A tryptophan, the only one in large ribosomal subunit protein eL31, stood on a helix within the site occupied by a 64-residue helical minibinder. Around it, the target mixed nonpolar side chains with lysines and arginines.

Target sequence: MAPAKKGGEKKKGRSAINEVVTREYTINIHKRIHGVGFKKHAPRALKEIRKFAMKEMGTPDVRIDTRLNKAVWAKGIRNVPYRIRVRLSRKRNEDEDSPNKLYTLVTYVPVTTFKNLQTVNVDEN

Starting binder: NRRARIKRRARIVRYEIRYLELDLRMAEKHSKPGNEDDYQARQELKREIREAKREYRRLKRLLQ

A model of the two together, with the target as the first chain:
Amino acid sequence: MAPAKKGGEKKKGRSAINEVVTREYTINIHKRIHGVGFKKHAPRALKEIRKFAMKEMGTPDVRIDTRLNKAVWAKGIRNVPYRIRVRLSRKRNEDEDSPNKLYTLVTYVPVTTFKNLQTVNVDEN
Amino acid sequence: NRRARIKRRARIVRYEIRYLELDLRMAEKHSKPGNEDDYQARQELKREIREAKREYRRLKRLLQ
Repeated sequence: MAPAKKGGEKKKGRSAINEVVTREYTINIHKRIHGVGFKKHAPRALKEIRKFAMKEMGTPDVRIDTRLNKAVWAKGIRNVPYRIRVRLSRKRNEDEDSPNKLYTLVTYVPVTTFKNLQTVNVDEN
Repeated sequence: NRRARIKRRARIVRYEIRYLELDLRMAEKHSKPGNEDDYQARQELKREIREAKREYRRLKRLLQ
């Protein structure tokens, strides 16, 4: 019997982009909205968070949890958080006959300090 | 492929509309009466919502 293993030589990297994964990131909001007029800071911060998630997770379908939106707006349109901790979860779309089976959910992670926080994989099991 | 790409785009635009509408509600909640900058922020969000809804309608027509 041939010892060849079926599927044991999957392409690396491409499998990662199609897999369910969860990571926590700290996003530097201040750097990303630098130069934007102060009257648009909160909406722009949310746009930049979505762009960050799209880039990091490789899905065009990015969904923001309402709690994250409220956290960005908490001190009004002009006083956005300097940094924000988020959890990016690439998940399977339950409408599964869709050609896009994956989407990214961005949720808020409340923290008391950003000191020594790094990007980490989160195993939710 | 082409139809699938249009369906995907339409779904993304629908979510964009939801997020813009939430931002508008937050902007209205935090607006001060007579503040010109708050007024302009609300008007810009309204314009973005109109544009997104127009694009959504266009994409839906392509799928009919």

All structures and outcomes were computational, so every change in binding was predicted, not measured. Each mutant was made from the template, meaning the best design up to that point, and compared with it. All swaps were in the binder.

The first mutant carried Y19F and A27V, both on helix 1. Y19 had rested against target R50, R63 and I64 and hydrogen-bonded to the I64 backbone, while A27 had touched target W73. The modelled interface deteriorated. F19 met target L46 and I64 without that hydrogen bond, and V27 met target W73 and I77. The branched valine may have crowded the tryptophan, though neither swap was tested alone.

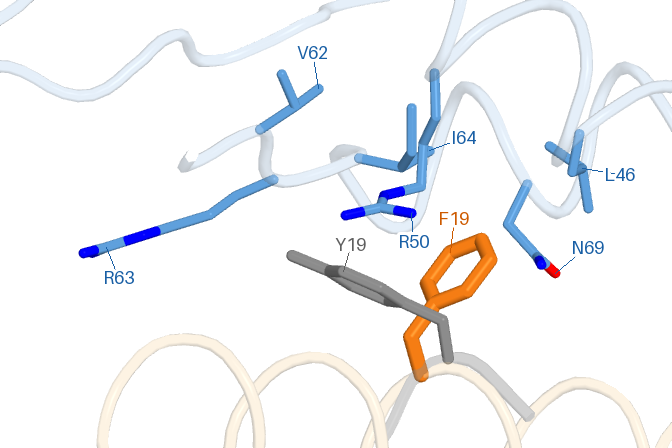
Y19F, with the old side chain in gray, the new one in orange, and target residues including L46, R50 and I64 in blue. Here and below, any dashes link polar atoms that lie close in one sampled model; the discussion ignores those that don't recur across predictions.

M26W and D38A replaced a helix 1 methionine lying across target K70 and W73 and a helix 2 aspartate paired with target R78. Predicted affinity decreased sharply. The binder could no longer be placed reliably, so an oversized ring and a lost salt bridge were only plausible causes.

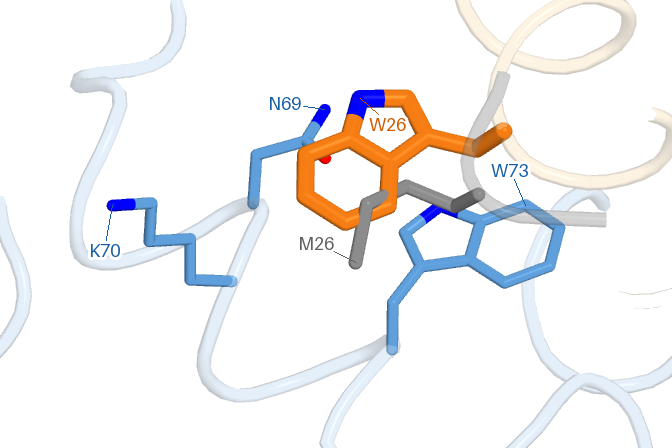
M26W beside target N69, K70 and W73.

Y15E came with Q40R. On helix 1, Y15 had leaned on target R63 and hydrogen-bonded to it, whereas Q40 on helix 2 had no lasting partner. The calculation strongly disfavored the pair. Neither new residue held a contact, the binder shifted, and its I12 left target P60. Glutamate probably could not replace the broad surface that a ring offers an arginine, despite its complementary charge.

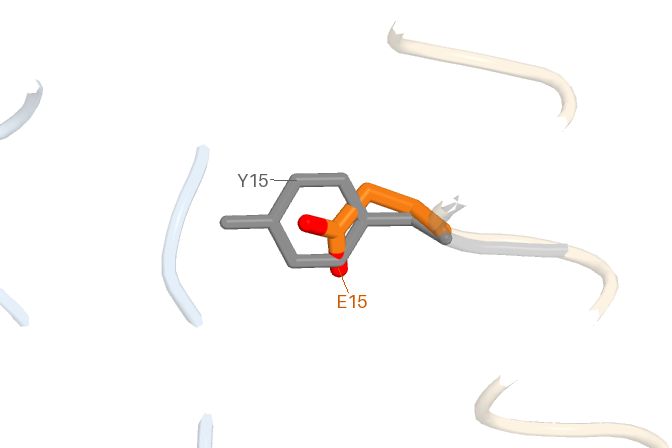
Y15E, with the old binder laid onto the new pose.

Y19D and D23F altered adjacent turns of helix 1, where Y19 had contacted target R50, R63 and I64, and D23 had touched target P43 and hydrogen-bonded to N69 and W73. The swaps were predicted to destabilize the complex severely. No dependable binding geometry emerged. Possibly a charge fitted poorly where a ring had packed, and phenylalanine could not supply the hydrogen bonds.

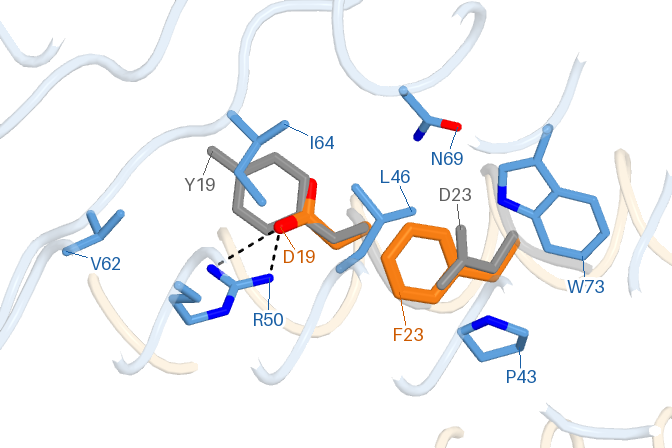
Y19D and D23F among target P43, L46, I64, N69 and W73.

L22Y enlarged a helix 1 leucine resting on target N69, and N35D charged a loop asparagine that grazed target R78. The modelled interface deteriorated greatly. D35 did form a salt bridge with R78, and Y22 reached target W73 as well as N69, but binder D23 lost its hydrogen bond to N69. The larger ring may have disturbed that polar contact.

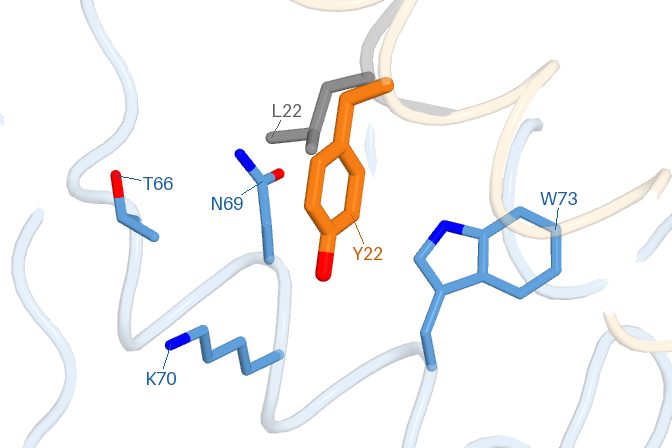
L22Y near target T66, N69, K70 and W73.

Y19F returned alongside D23N. The tyrosine had hydrogen-bonded to the backbone of target I64, and the aspartate to target N69 and W73. Predicted affinity increased, and this mutant became the template. F19 settled among target L46, K47, R50 and I64, while N23 kept the bonds to N69 and W73. Binder Y15 moved its hydrogen bond from target R63 to the I64 backbone, and binder E16 paired with target R50. Phenylalanine plausibly suited a pocket of aliphatic residues and the carbon stems of basic ones, and position 23 apparently needed no charge. The separate contributions remained unknown.

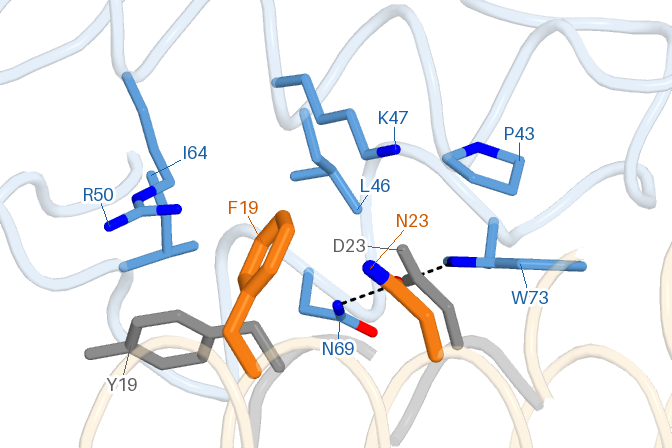
Y19F and D23N with target L46, K47, R50, I64, N69 and W73.

A4E and A27G changed helix 1 alanines, the first skimming target P99 and the second lying against target W73. The calculation favored this mutant, and both swaps entered the template. E4 only brushed target D97, as G27 did W73. Binder R8 gained contact with target K101, and binder Y15 returned its hydrogen bond to target R63. Glycine may have given the tryptophan room, but the contacts offered no clear explanation.

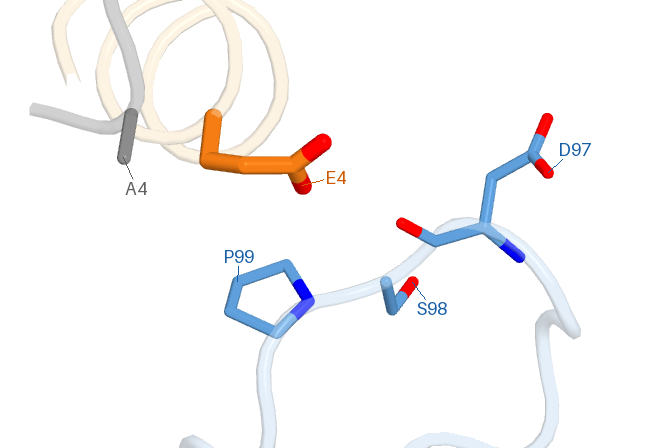
A4E near target D97, S98 and P99.

E4L was then combined with L22Y. E4 had hardly reached target D97, and L22 now lay against target T66 and N69. The combination was predicted to impair binding greatly. L4 met target S98, while Y22 retained N69 but lost T66. Both mutants containing L22Y had fared badly, which suggested, without isolating it, that tyrosine fitted this spot poorly.

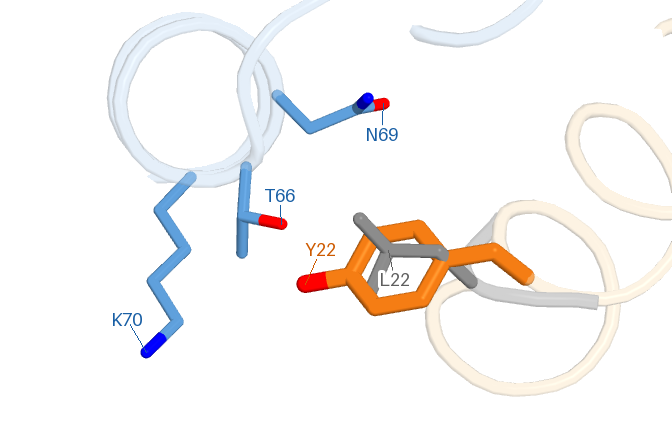
L22Y beside target T66, N69 and K70.

F19D and M26E put acids where F19 had nestled among target L46, K47, R50 and I64 and where M26 had covered target K70 and W73. Predicted affinity fell steeply. D19 touched I64 and formed a salt bridge with R50, but binder E16 lost its own bridge to that arginine. E26 kept the methionine's partners. Trading one ion pair for another probably did little to offset the loss of nonpolar surface.

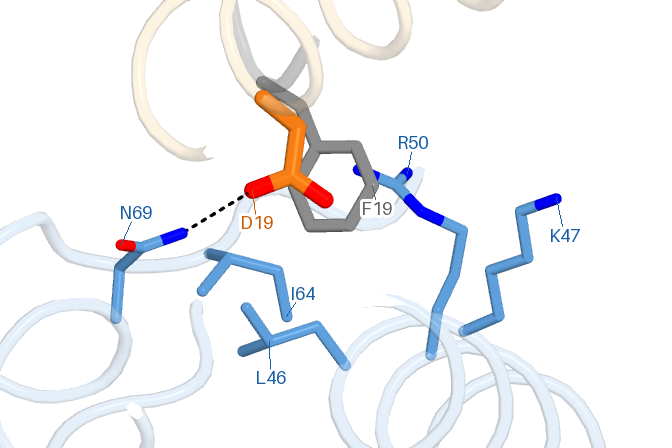
F19D among target L46, K47, R50 and I64.

On helix 2, D37Q and E44D changed residues that had rested on target K39 and grazed target K40, respectively. This mutant was disfavored by the calculation. Q37 made only a glancing contact with target R78, and D44 held none. Removing one acid and shortening another may have weakened attraction to this basic loop.

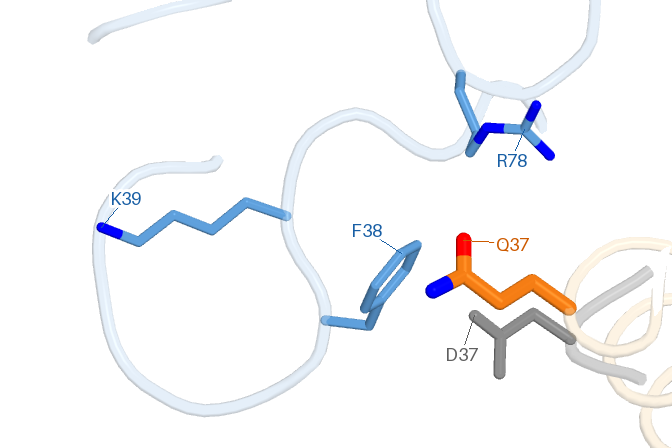
D37Q with target F38, K39 and R78.

Y15Q and N35H replaced the tyrosine bonded to target R63 and the loop asparagine at the edge of target R78. The pair was predicted to destabilize the complex. Q15 still touched R63 but made no hydrogen bond, while H35 gained one to R78. As with Y15E, losing the tyrosine was a likely cost.

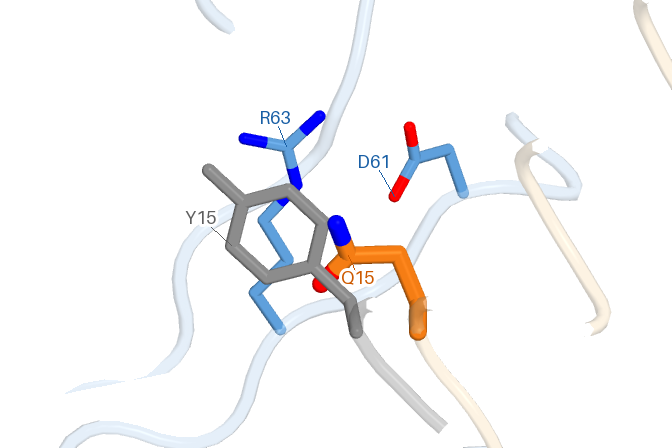
Y15Q beside target D61 and R63.

H30K was tested alone. Near the end of helix 1, H30 had lain against target W73 and G76 and hydrogen-bonded to the W73 backbone. A large decrease in predicted affinity followed. K30 still touched W73 but bonded to the backbone of target A74. Elsewhere on helix 1, binder L22 left target T66, and binder N23 lost its bond to target N69. The compact ring seemed to seat this stretch of helix in a way that a flexible cation could not.

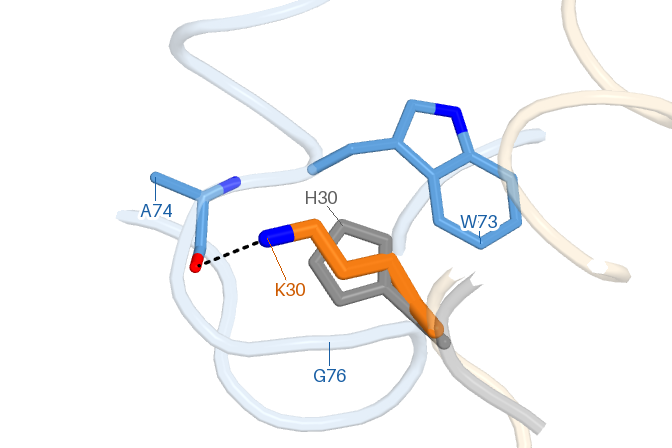
H30K with target W73, A74 and G76.

R11H and E44M spanned both helices. R11 had paired with target D95, touched N93 and sat near the like charge of R63, while E44 had skimmed target K40. The modelled interface deteriorated badly. H11 met target P99 and M44 lay on K40, but binder R8, I12 and F19 lost contact with target K101, D61 and K47, respectively. Helix 1 may have loosened, although either swap could have been responsible.

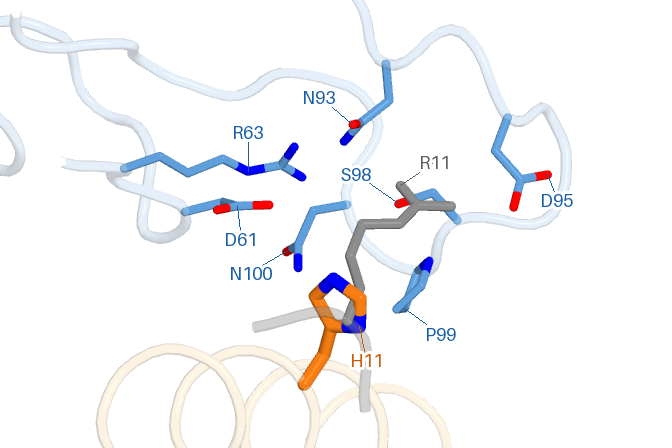
R11H near target D61, R63, N93, D95 and P99.

The single swap A41V enlarged a helix 2 alanine that had touched target K40. It was predicted to improve binding and joined the template. V41 reached target H41 and I77, so the small branched side chain probably filled a gap between two target loops.

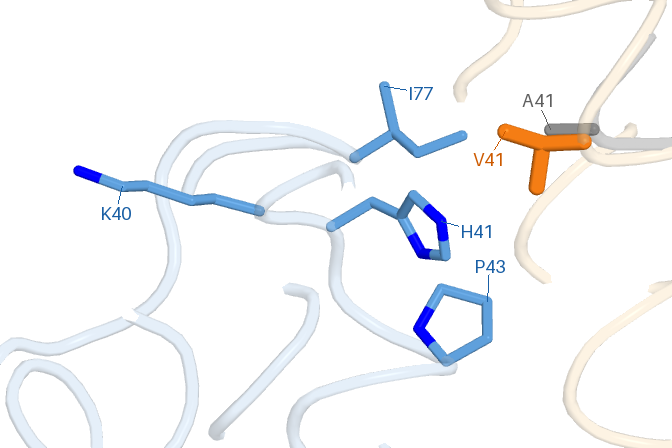
A41V among target K40, H41, P43 and I77.

R11Q removed an arginine that now formed salt bridges with target D61 and D95, still close to target R63. Predicted affinity was essentially unchanged, and the template kept R11. Q11 hydrogen-bonded to target S98 and N100, and binder K7 and R8 met target P99. These contacts, with relief from charge repulsion, may have balanced the lost bridges.

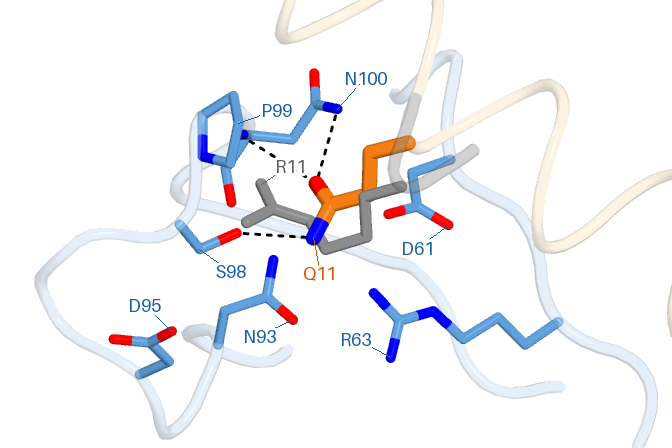
R11Q with target D61, D95, S98 and N100.

V41A and E48K altered helix 2, where V41 had contacted target H41 and I77 and E48 had paired with target K47. The calculation heavily disfavored them. A41 scarcely reached I77, K48 found no stable partner, and binder F19 and N23 lost contact with target K47 and P43, respectively. The loss exceeded the earlier gain from valine, suggesting that reversing the charge near K47 carried its own cost.

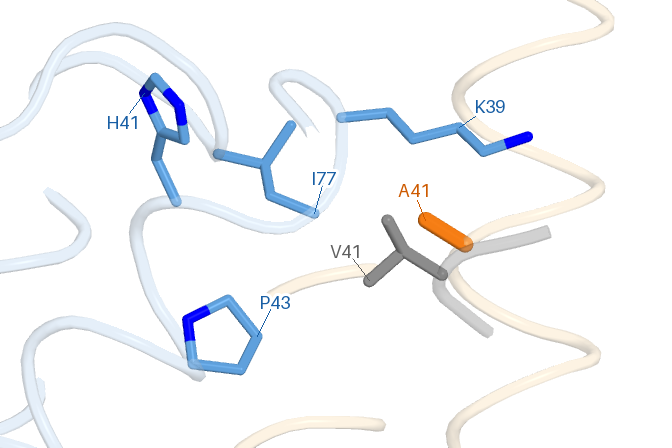
V41A near target K39, H41, P43 and I77.

The best design overall carried A4E, Y19F, D23N, A27G and A41V. Its predicted binding was far better than that of the starting binder, and its interface was modelled with confidence.

Final binder: NRRERIKRRARIVRYEIRFLELNLRMGEKHSKPGNEDDYQVRQELKREIREAKREYRRLKRLLQ

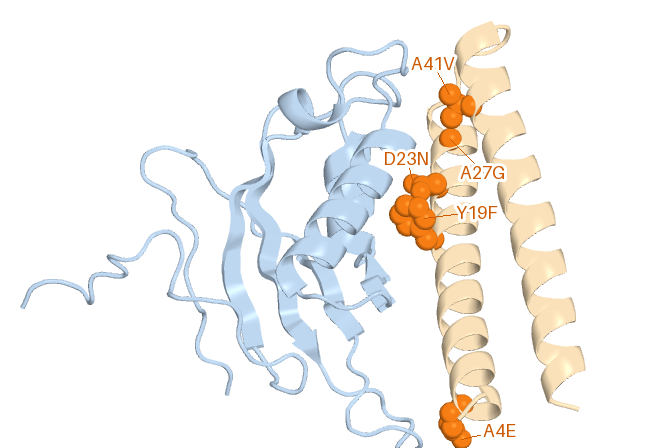
The final complex, with the target in pale blue, the binder in pale orange and the side chains that differ from the start as orange spheres.

The predictions favored an interface carried mainly by helix 1. That meant a tyrosine at binder position 15 against target R63, a phenylalanine at 19 among target L46, K47, R50 and I64, and an acid at 16 beside R50. Around target N69 and W73, the preferred binder had leucine at 22, a hydrogen-bonding asparagine at 23, methionine at 26, a minimal residue at 27 and histidine at 30. Helix 2 added valine at 41 against target H41 and I77, with acids at 37, 38 and 48 facing target K39, R78 and K47. Single swaps supported the choices at 30 and 41 and showed that 11 tolerated glutamine. The other preferences rested on paired swaps or on contacts alone.

The calculation disfavored mutants with acids at binder positions 15, 19 or 26, larger side chains at 22, 23, 26 or 27, lysine at 30, or the helix 2 acids removed. Basic as the site was, the predictions favored keeping negative charge around its rim, with close-fitting nonpolar and neutral polar side chains at its center.